A glutamate projects from a helix of a bacterial heme-binding protein, beside the edge of a β-sheet. This site is the target of a 73-residue minibinder. All structures and effects on binding described here are computed by a predictive model rather than measured.

Target: MLELHSLGLEEAMQAIAAGEAAAARLGLPMAFAVADVSAELIAATRMDGGHPRLLRHSIRKAYTSATMCRNTLWFRRDLEDRLGNLEQWGDPELTTLPGGLVVRSDRGFVGAVGASGGGDKDEEVAHIMVRAMGFEPLIDPRGPAGPES

Starting binder: SLPPNLKVKVKAPDGVIAEAVLSKDRKRLTIRLRDKDGNTRVVLIVRPFESVEQVAEAALRQAHRFIEALRSR

This is the structural model for those sequences.
Amino acid sequence: MLELHSLGLEEAMQAIAAGEAAAARLGLPMAFAVADVSAELIAATRMDGGHPRLLRHSIRKAYTSATMCRNTLWFRRDLEDRLGNLEQWGDPELTTLPGGLVVRSDRGFVGAVGASGGGDKDEEVAHIMVRAMGFEPLIDPRGPAGPES
Amino acid sequence: SLPPNLKVKVKAPDGVIAEAVLSKDRKRLTIRLRDKDGNTRVVLIVRPFESVEQVAEAALRQAHRFIEALRSR
């Protein structure tokens, strides 16, 4: 029997509420997305004033992080180091933009979040989203990403 | 039974209106929220929807979450 543990709608809405509160404190209209363990979208939101593309960006960030089981910035780093280029993966939904965070529980990977519209704060907001669901954001063991982080 | 391109409009407290549009495959619900002051929110929920009642309930729940977020600012 296969047993999978995944984020659900309740966790997704908790994460989104926290992301929205963080974006409000920053004074920035942002968009957010949460994907399940199979990288399928659970929910996404866009705040008033945020450009419509931010919703798509957040969805792709959550998708990428759930699919690749790593934060989007780590995926960019891995492509640069060893995984080839993005075209070789053949999936137009993948993105290397920062702001996608994979979510891991004591039962394994359970999904991912994505945040967009915060400029260099996208990962900070995504960290808040992950913590709001009761999980610890994963840290790249190689340390901080390169100069465009 | 659901028609193709189902659209539902729900009125909620504080002058909030939620307009929900269900995709043809009945798995993607887009909810556009607006309050009396012009604040807006777009919510996308992905799960199967099998009835008008389920769509209206989801729209109303998102309207209440929107109201709660506005009151917390």

The glutamate is target E20, on the same helix as L9, M13 and A17. The binder's fourth strand pairs with the target strand running from I42 to R46, and the binder's helix lies nearby. Each variant is built on the current lead, initially the starting binder, and compared with it.

## R32N/Q62S

Binder R32 sits near the like-charged target R46, while Q62, on the binder's helix, grazes target M13. The changes seem to hurt predicted binding. Neither new residue holds a steady contact. Removing a repulsion might be expected to help, so the contacts do not explain the loss.

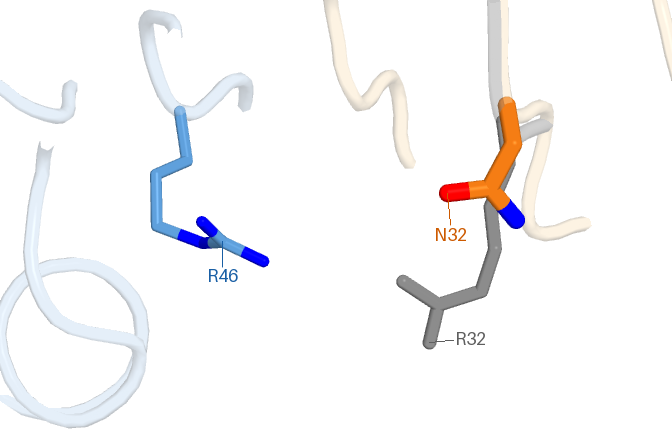
R32N near target R46, with the old side chain gray, the new one orange and target residues blue. Only one of the repeated predictions is pictured each time, with dashes for its possible hydrogen bonds; the text counts only contacts that most of the models share.

## L44D/R65E

Binder L44 packs against target L41 and pairs its backbone with target A44; binder R65 bridges to target E10 and rests on M13. Predicted binding is greatly diminished, and no reliable pose emerges. Probably a carboxylate suits neither a hydrophobic patch nor a place beside glutamate.

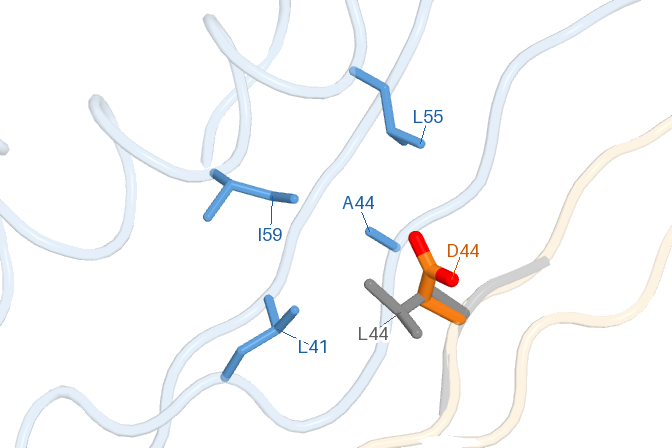
L44D overlaid on the earlier pose, with target L41, A44, L55 and I59.

## R41N/Q62L

Binder R41, on the pairing strand, lies against target E20 and forms a salt bridge with it; binder Q62 brushes target M13. This pair is a large predicted loss. The model cannot place the binder with confidence, perhaps because asparagine lacks arginine's reach and charge.

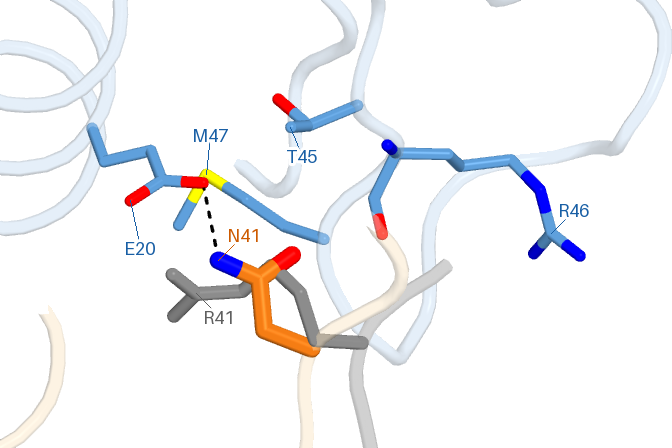
R41N with target E20, T45, R46 and M47.

## T40E/R41Q

Binder T40 hydrogen-bonds to target D48, and its neighbor R41 pairs with target E20. Placed in the current lead, the changes shift predicted binding very unfavorably. No dependable pose remains. The likely trouble is that one change sets acid against acid while the other removes a complementary charge.

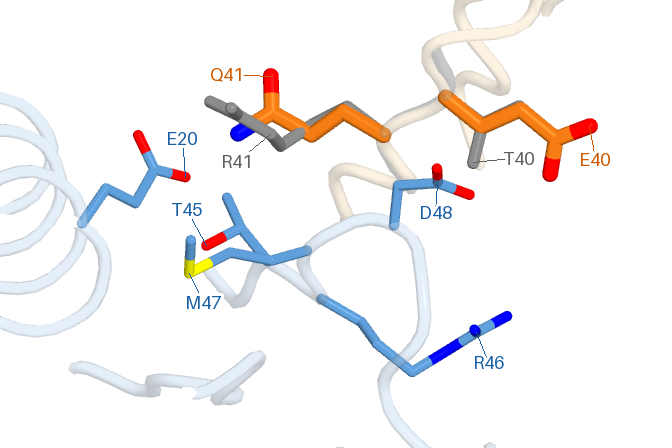
T40E/R41Q overlaid on the earlier pose, with target E20, T45, R46, M47 and D48.

## N39Y/L44I

Binder N39 has no lasting contact, while L44, further along the strand, leans on target L41. Together the changes strongly favor predicted binding, and this variant becomes the current lead. Binder I44 keeps the backbone bond to target A44 but now packs against target L55. Binder Y39 skims target D48, to which T40 gains a backbone hydrogen bond. Isoleucine's β-branching suits a strand and may improve the fit, though either change could be responsible.

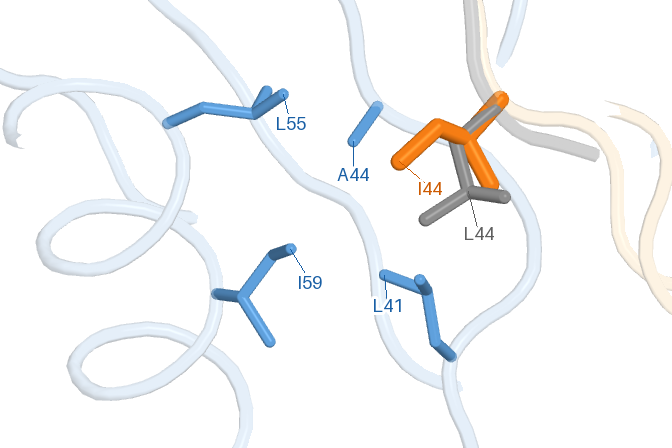
L44I with target L41, A44, L55 and I59.

## T40K/Q62L

Binder T40 now holds target D48 through both backbone and side chain; binder Q62 still grazes target M13. The pair severely impairs predicted binding and leaves the pose uncertain. Although lysine complements aspartate in charge, it may be a poor substitute for a short, well-placed hydroxyl.

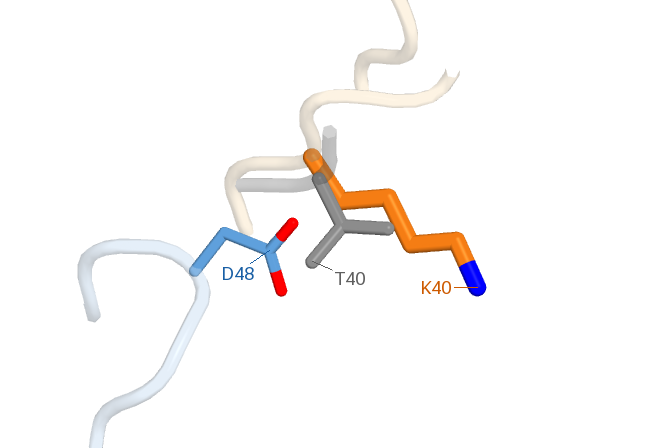
T40K beside target D48.

## V42T/V46D

Binder V42 packs and pairs with target R46. Binder V46, just past the strand, covers target L41 and I42 and bonds to the latter's backbone. The changes seem to hurt predicted binding badly, with no convincing pose. Both add polarity where hydrocarbon was packed, and burying aspartate is probably especially costly.

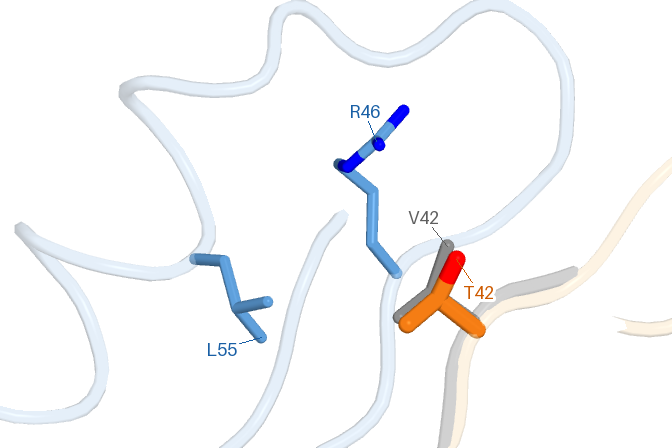
V42T overlaid on the earlier pose, with target R46 and L55.

## R41E/R65L

In the current lead, binder R41 and R65 both form salt bridges with target E20, and R65 also lies on target M13. Predicted binding is sharply diminished. Binder E41 faces the like charge of target E20, and L65 only brushes target M13. Exchanging attraction for repulsion plausibly explains the fall.

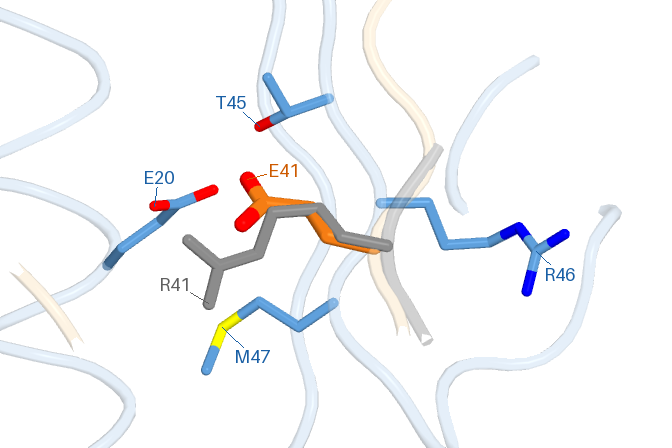
R41E with target E20, T45, R46 and M47.

## Y39R/R65Y

Binder Y39 lightly touches target D48, while R65 spans target M13 and E20. The outcome is a large predicted loss. Binder R39 is just as marginal a partner for target D48, and Y65 finds no steady contact. This suggests that a new charge at the periphery cannot replace an established salt bridge.

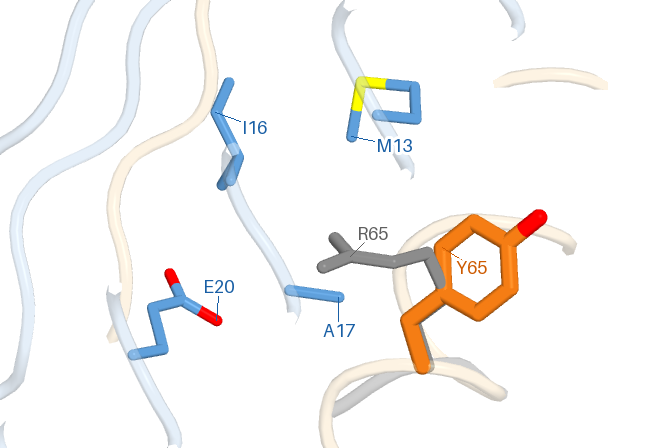
R65Y with target M13, I16, A17 and E20.

## T40V/V46I

Binder T40 bonds to target D48, and binder V46 sits against target L41 and I42. These conservative changes shift predicted binding far in the unfavorable direction, and no trustworthy pose results. Valine keeps threonine's shape without its hydroxyl, while isoleucine adds bulk; either could be the cause.

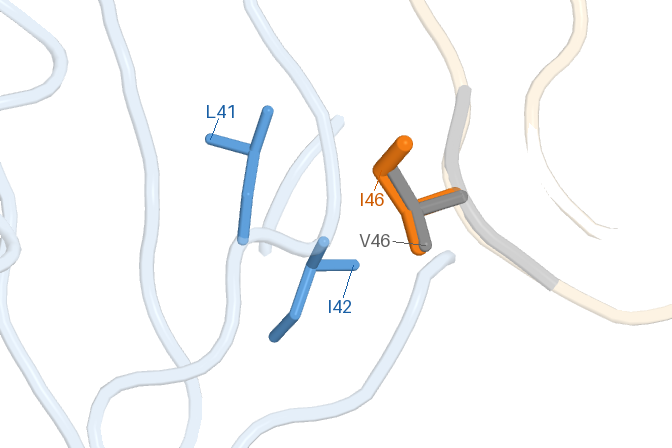
V46I beside target L41 and I42.

## V43A/V46A

Binder V43 packs against target T45, and binder V46 against target L41 and I42. Trimming both favors predicted binding, giving a new lead. Binder A43 only skims target A44 and T45, but binder A46 keeps all its partners. Binder R28 now reaches target L41, and Y39 settles onto target D48. Smaller side chains may let the chains seat together more comfortably.

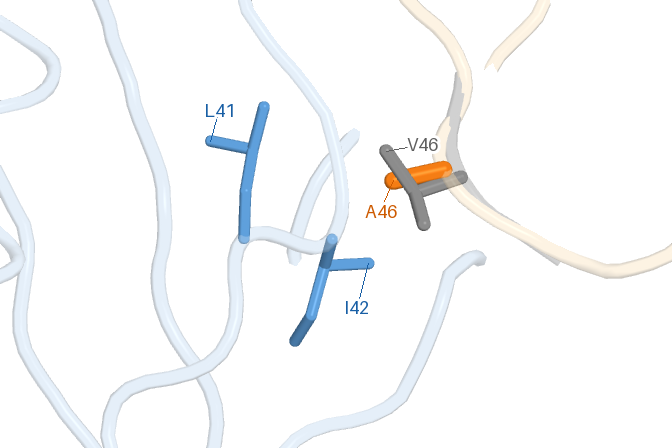
V46A beside target L41 and I42.

## V42S/A43M

Binder V42 rests on target R46, while binder A43 makes only glancing contact with the target strand. The pair greatly impairs predicted binding. Serine keeps the backbone bond to target R46 but loses the packing. Methionine reaches target M13 and T45, yet binder R28 and Y39 lose their packing, suggesting that extra bulk unsettles the fit.

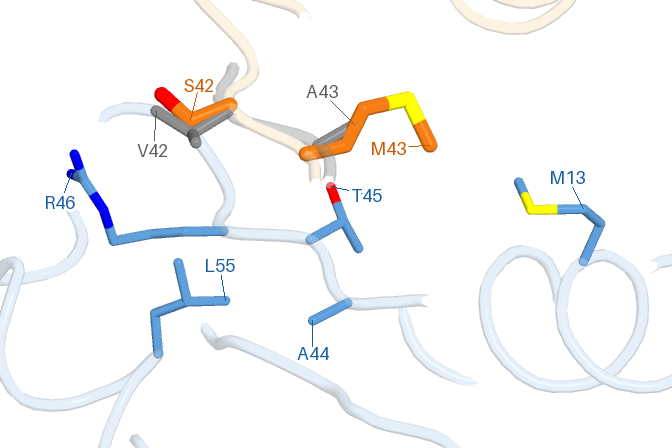
V42S/A43M with target M13, A44, T45, R46 and L55.

## D14E/A69I

Neither binder D14, in a loop, nor A69, on the helix, touches the target steadily. The changes seem to help predicted binding and are carried forward. Binder E14 remains out of contact, and I69 grazes target E20. Binder R65 moves from target M13 to A17 and regains a salt bridge to E20 that was absent in the preceding lead. Isoleucine may help position it, though the changes are not separated.

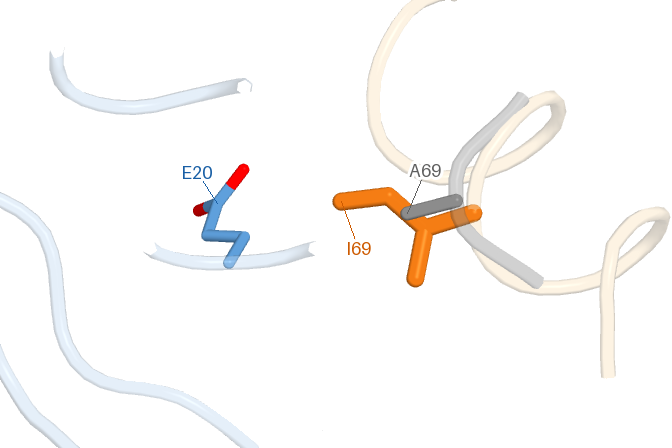
A69I beside target E20.

## V42L/A43L

Binder V42 packs on target R46, and binder A43 lies lightly over target A44 and T45. Predicted binding is diminished. Binder L42 gains a backbone bond to target T45 but stops packing on target R46, and L43 reaches target M13. Binder R65 loses both target A17 and E20, so the added bulk may displace more useful contacts.

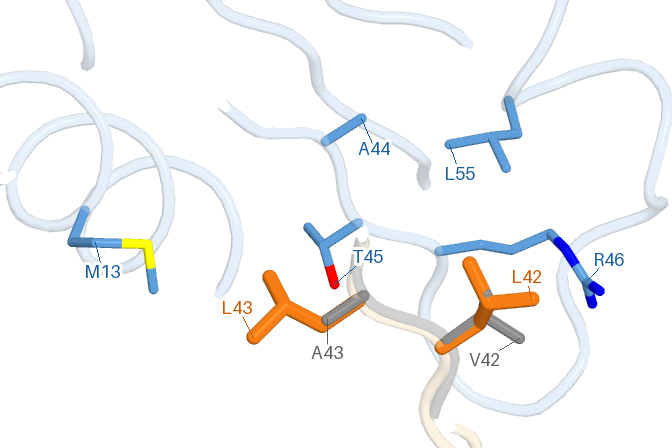
V42L/A43L with target M13, A44, T45, R46 and L55.

## R41N/V42S

Binder R41 bridges to target E20 and packs on target T45, with binder V42 against target R46. This is a heavy predicted loss. Asparagine merely brushes its surroundings, serine keeps only the backbone bond, and binder R65 slips back to target M13. Backbone pairing apparently cannot compensate for the lost charge and packing.

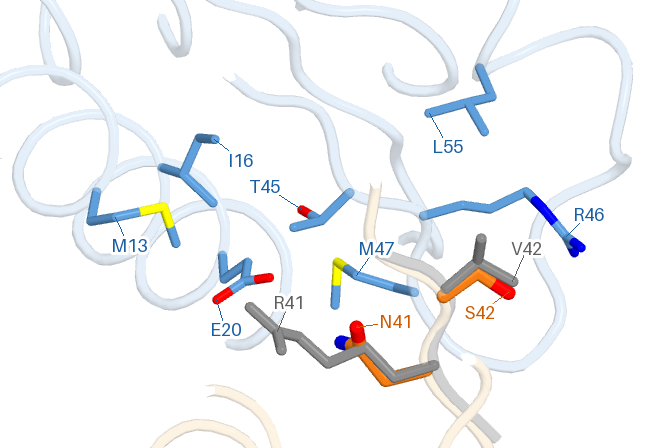
R41N/V42S with target M13, I16, E20, T45, R46, M47 and L55.

## T40E/I44K

Binder T40 hydrogen-bonds to target D48, and binder I44 packs against target L55. In the current lead, these changes shift predicted binding steeply downward, leaving no credible pose. Glutamate probably repels the aspartate, while lysine brings charge into a hydrophobic patch.

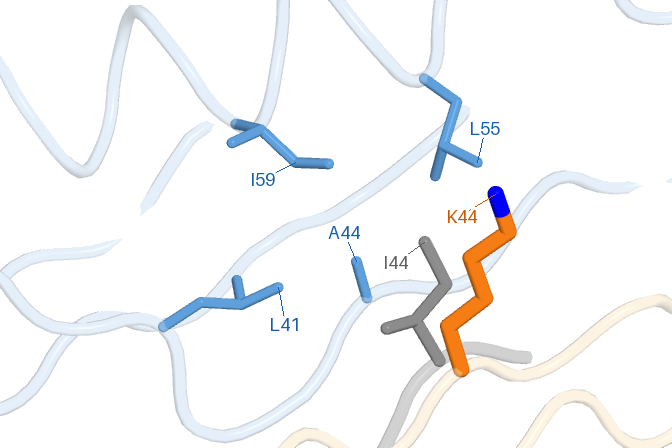
I44K with target L41, A44, L55 and I59.

## A46F/Q62A

Binder A46 nestles against target L41 and I42, and binder Q62 grazes target M13. The pair strongly disfavors predicted binding, and the binder's placement becomes uncertain. A rigid ring may not fit where a methyl group suffices, although losing the glutamine could contribute.

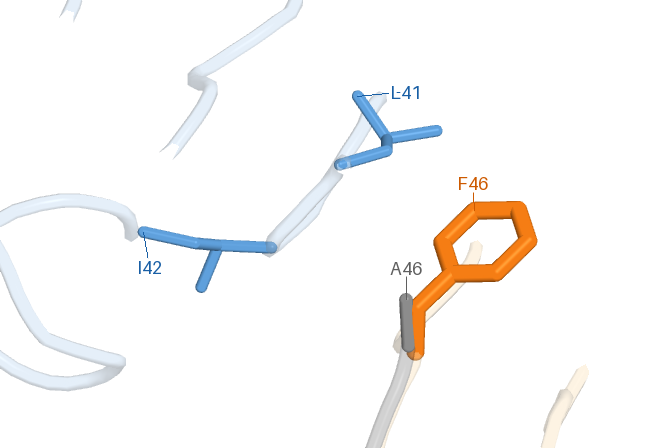
A46F beside target L41 and I42.

## Y39Q/A46M

Binder Y39 packs on target D48, and binder A46 on target L41 and I42. The changes impair predicted binding. Both new residues keep those contacts, and binder I69 presses closer to target E20, so the contacts offer no clear explanation. Methionine's flexibility may be why the pose survives the added bulk.

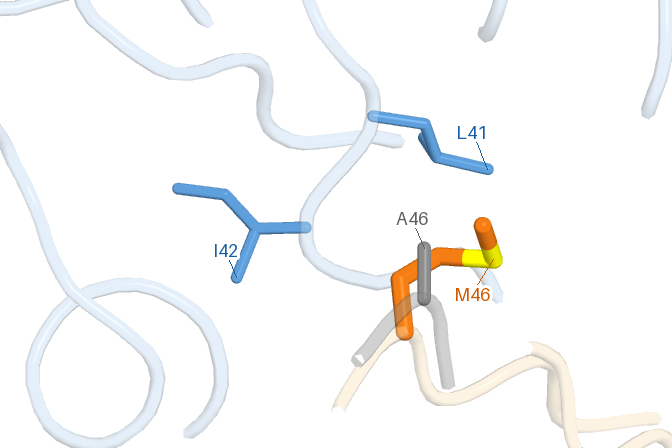
A46M beside target L41 and I42.

## What the target wants

The best design carries D14E/N39Y/V43A/L44I/V46A/A69I. Its modelled interface is confident, and its predicted binding is far better than that of the starting binder.

Final binder: SLPPNLKVKVKAPEGVIAEAVLSKDRKRLTIRLRDKDGYTRVAIIARPFESVEQVAEAALRQAHRFIEILRSR

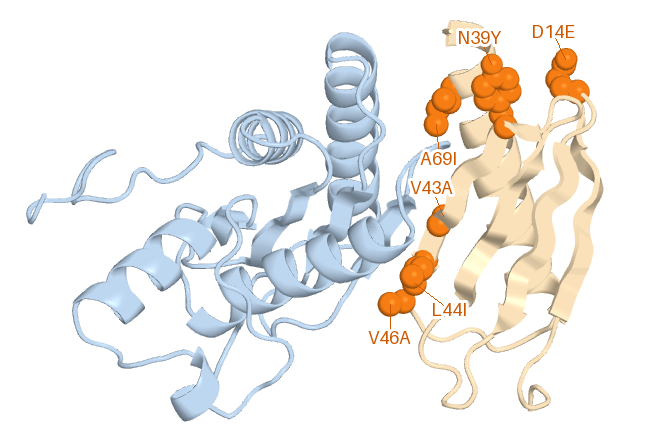
The final complex, with the target pale blue, the binder pale orange and side chains that differ from the start as orange spheres.

Because the changes come in pairs, preferences at single positions are inferences. The predictions favor a binder that extends the target's sheet, with positions 40, 42, 44 and 46 pairing their backbones with target D48, R46, A44 and I42, respectively.

Along that stretch, they favor threonine at binder position 40 for its hydroxyl, with tyrosine at 39 also against target D48. Compact hydrophobic side chains suit the rest: valine at 42 on target R46, isoleucine at 44 on target L55, and the unchanged I45 on target L9. Alanine is preferred at binder positions 43 and 46. Facing the target helix, the predictions favor binder R41 and R65, whose length and positive charge complement target E20, with I69 alongside.

They disfavor removing those arginines, placing acids near target E20 or D48, putting charge at binder positions 44 or 46, making position 42 polar, and adding bulk at 43 or 46, even when it creates new contacts.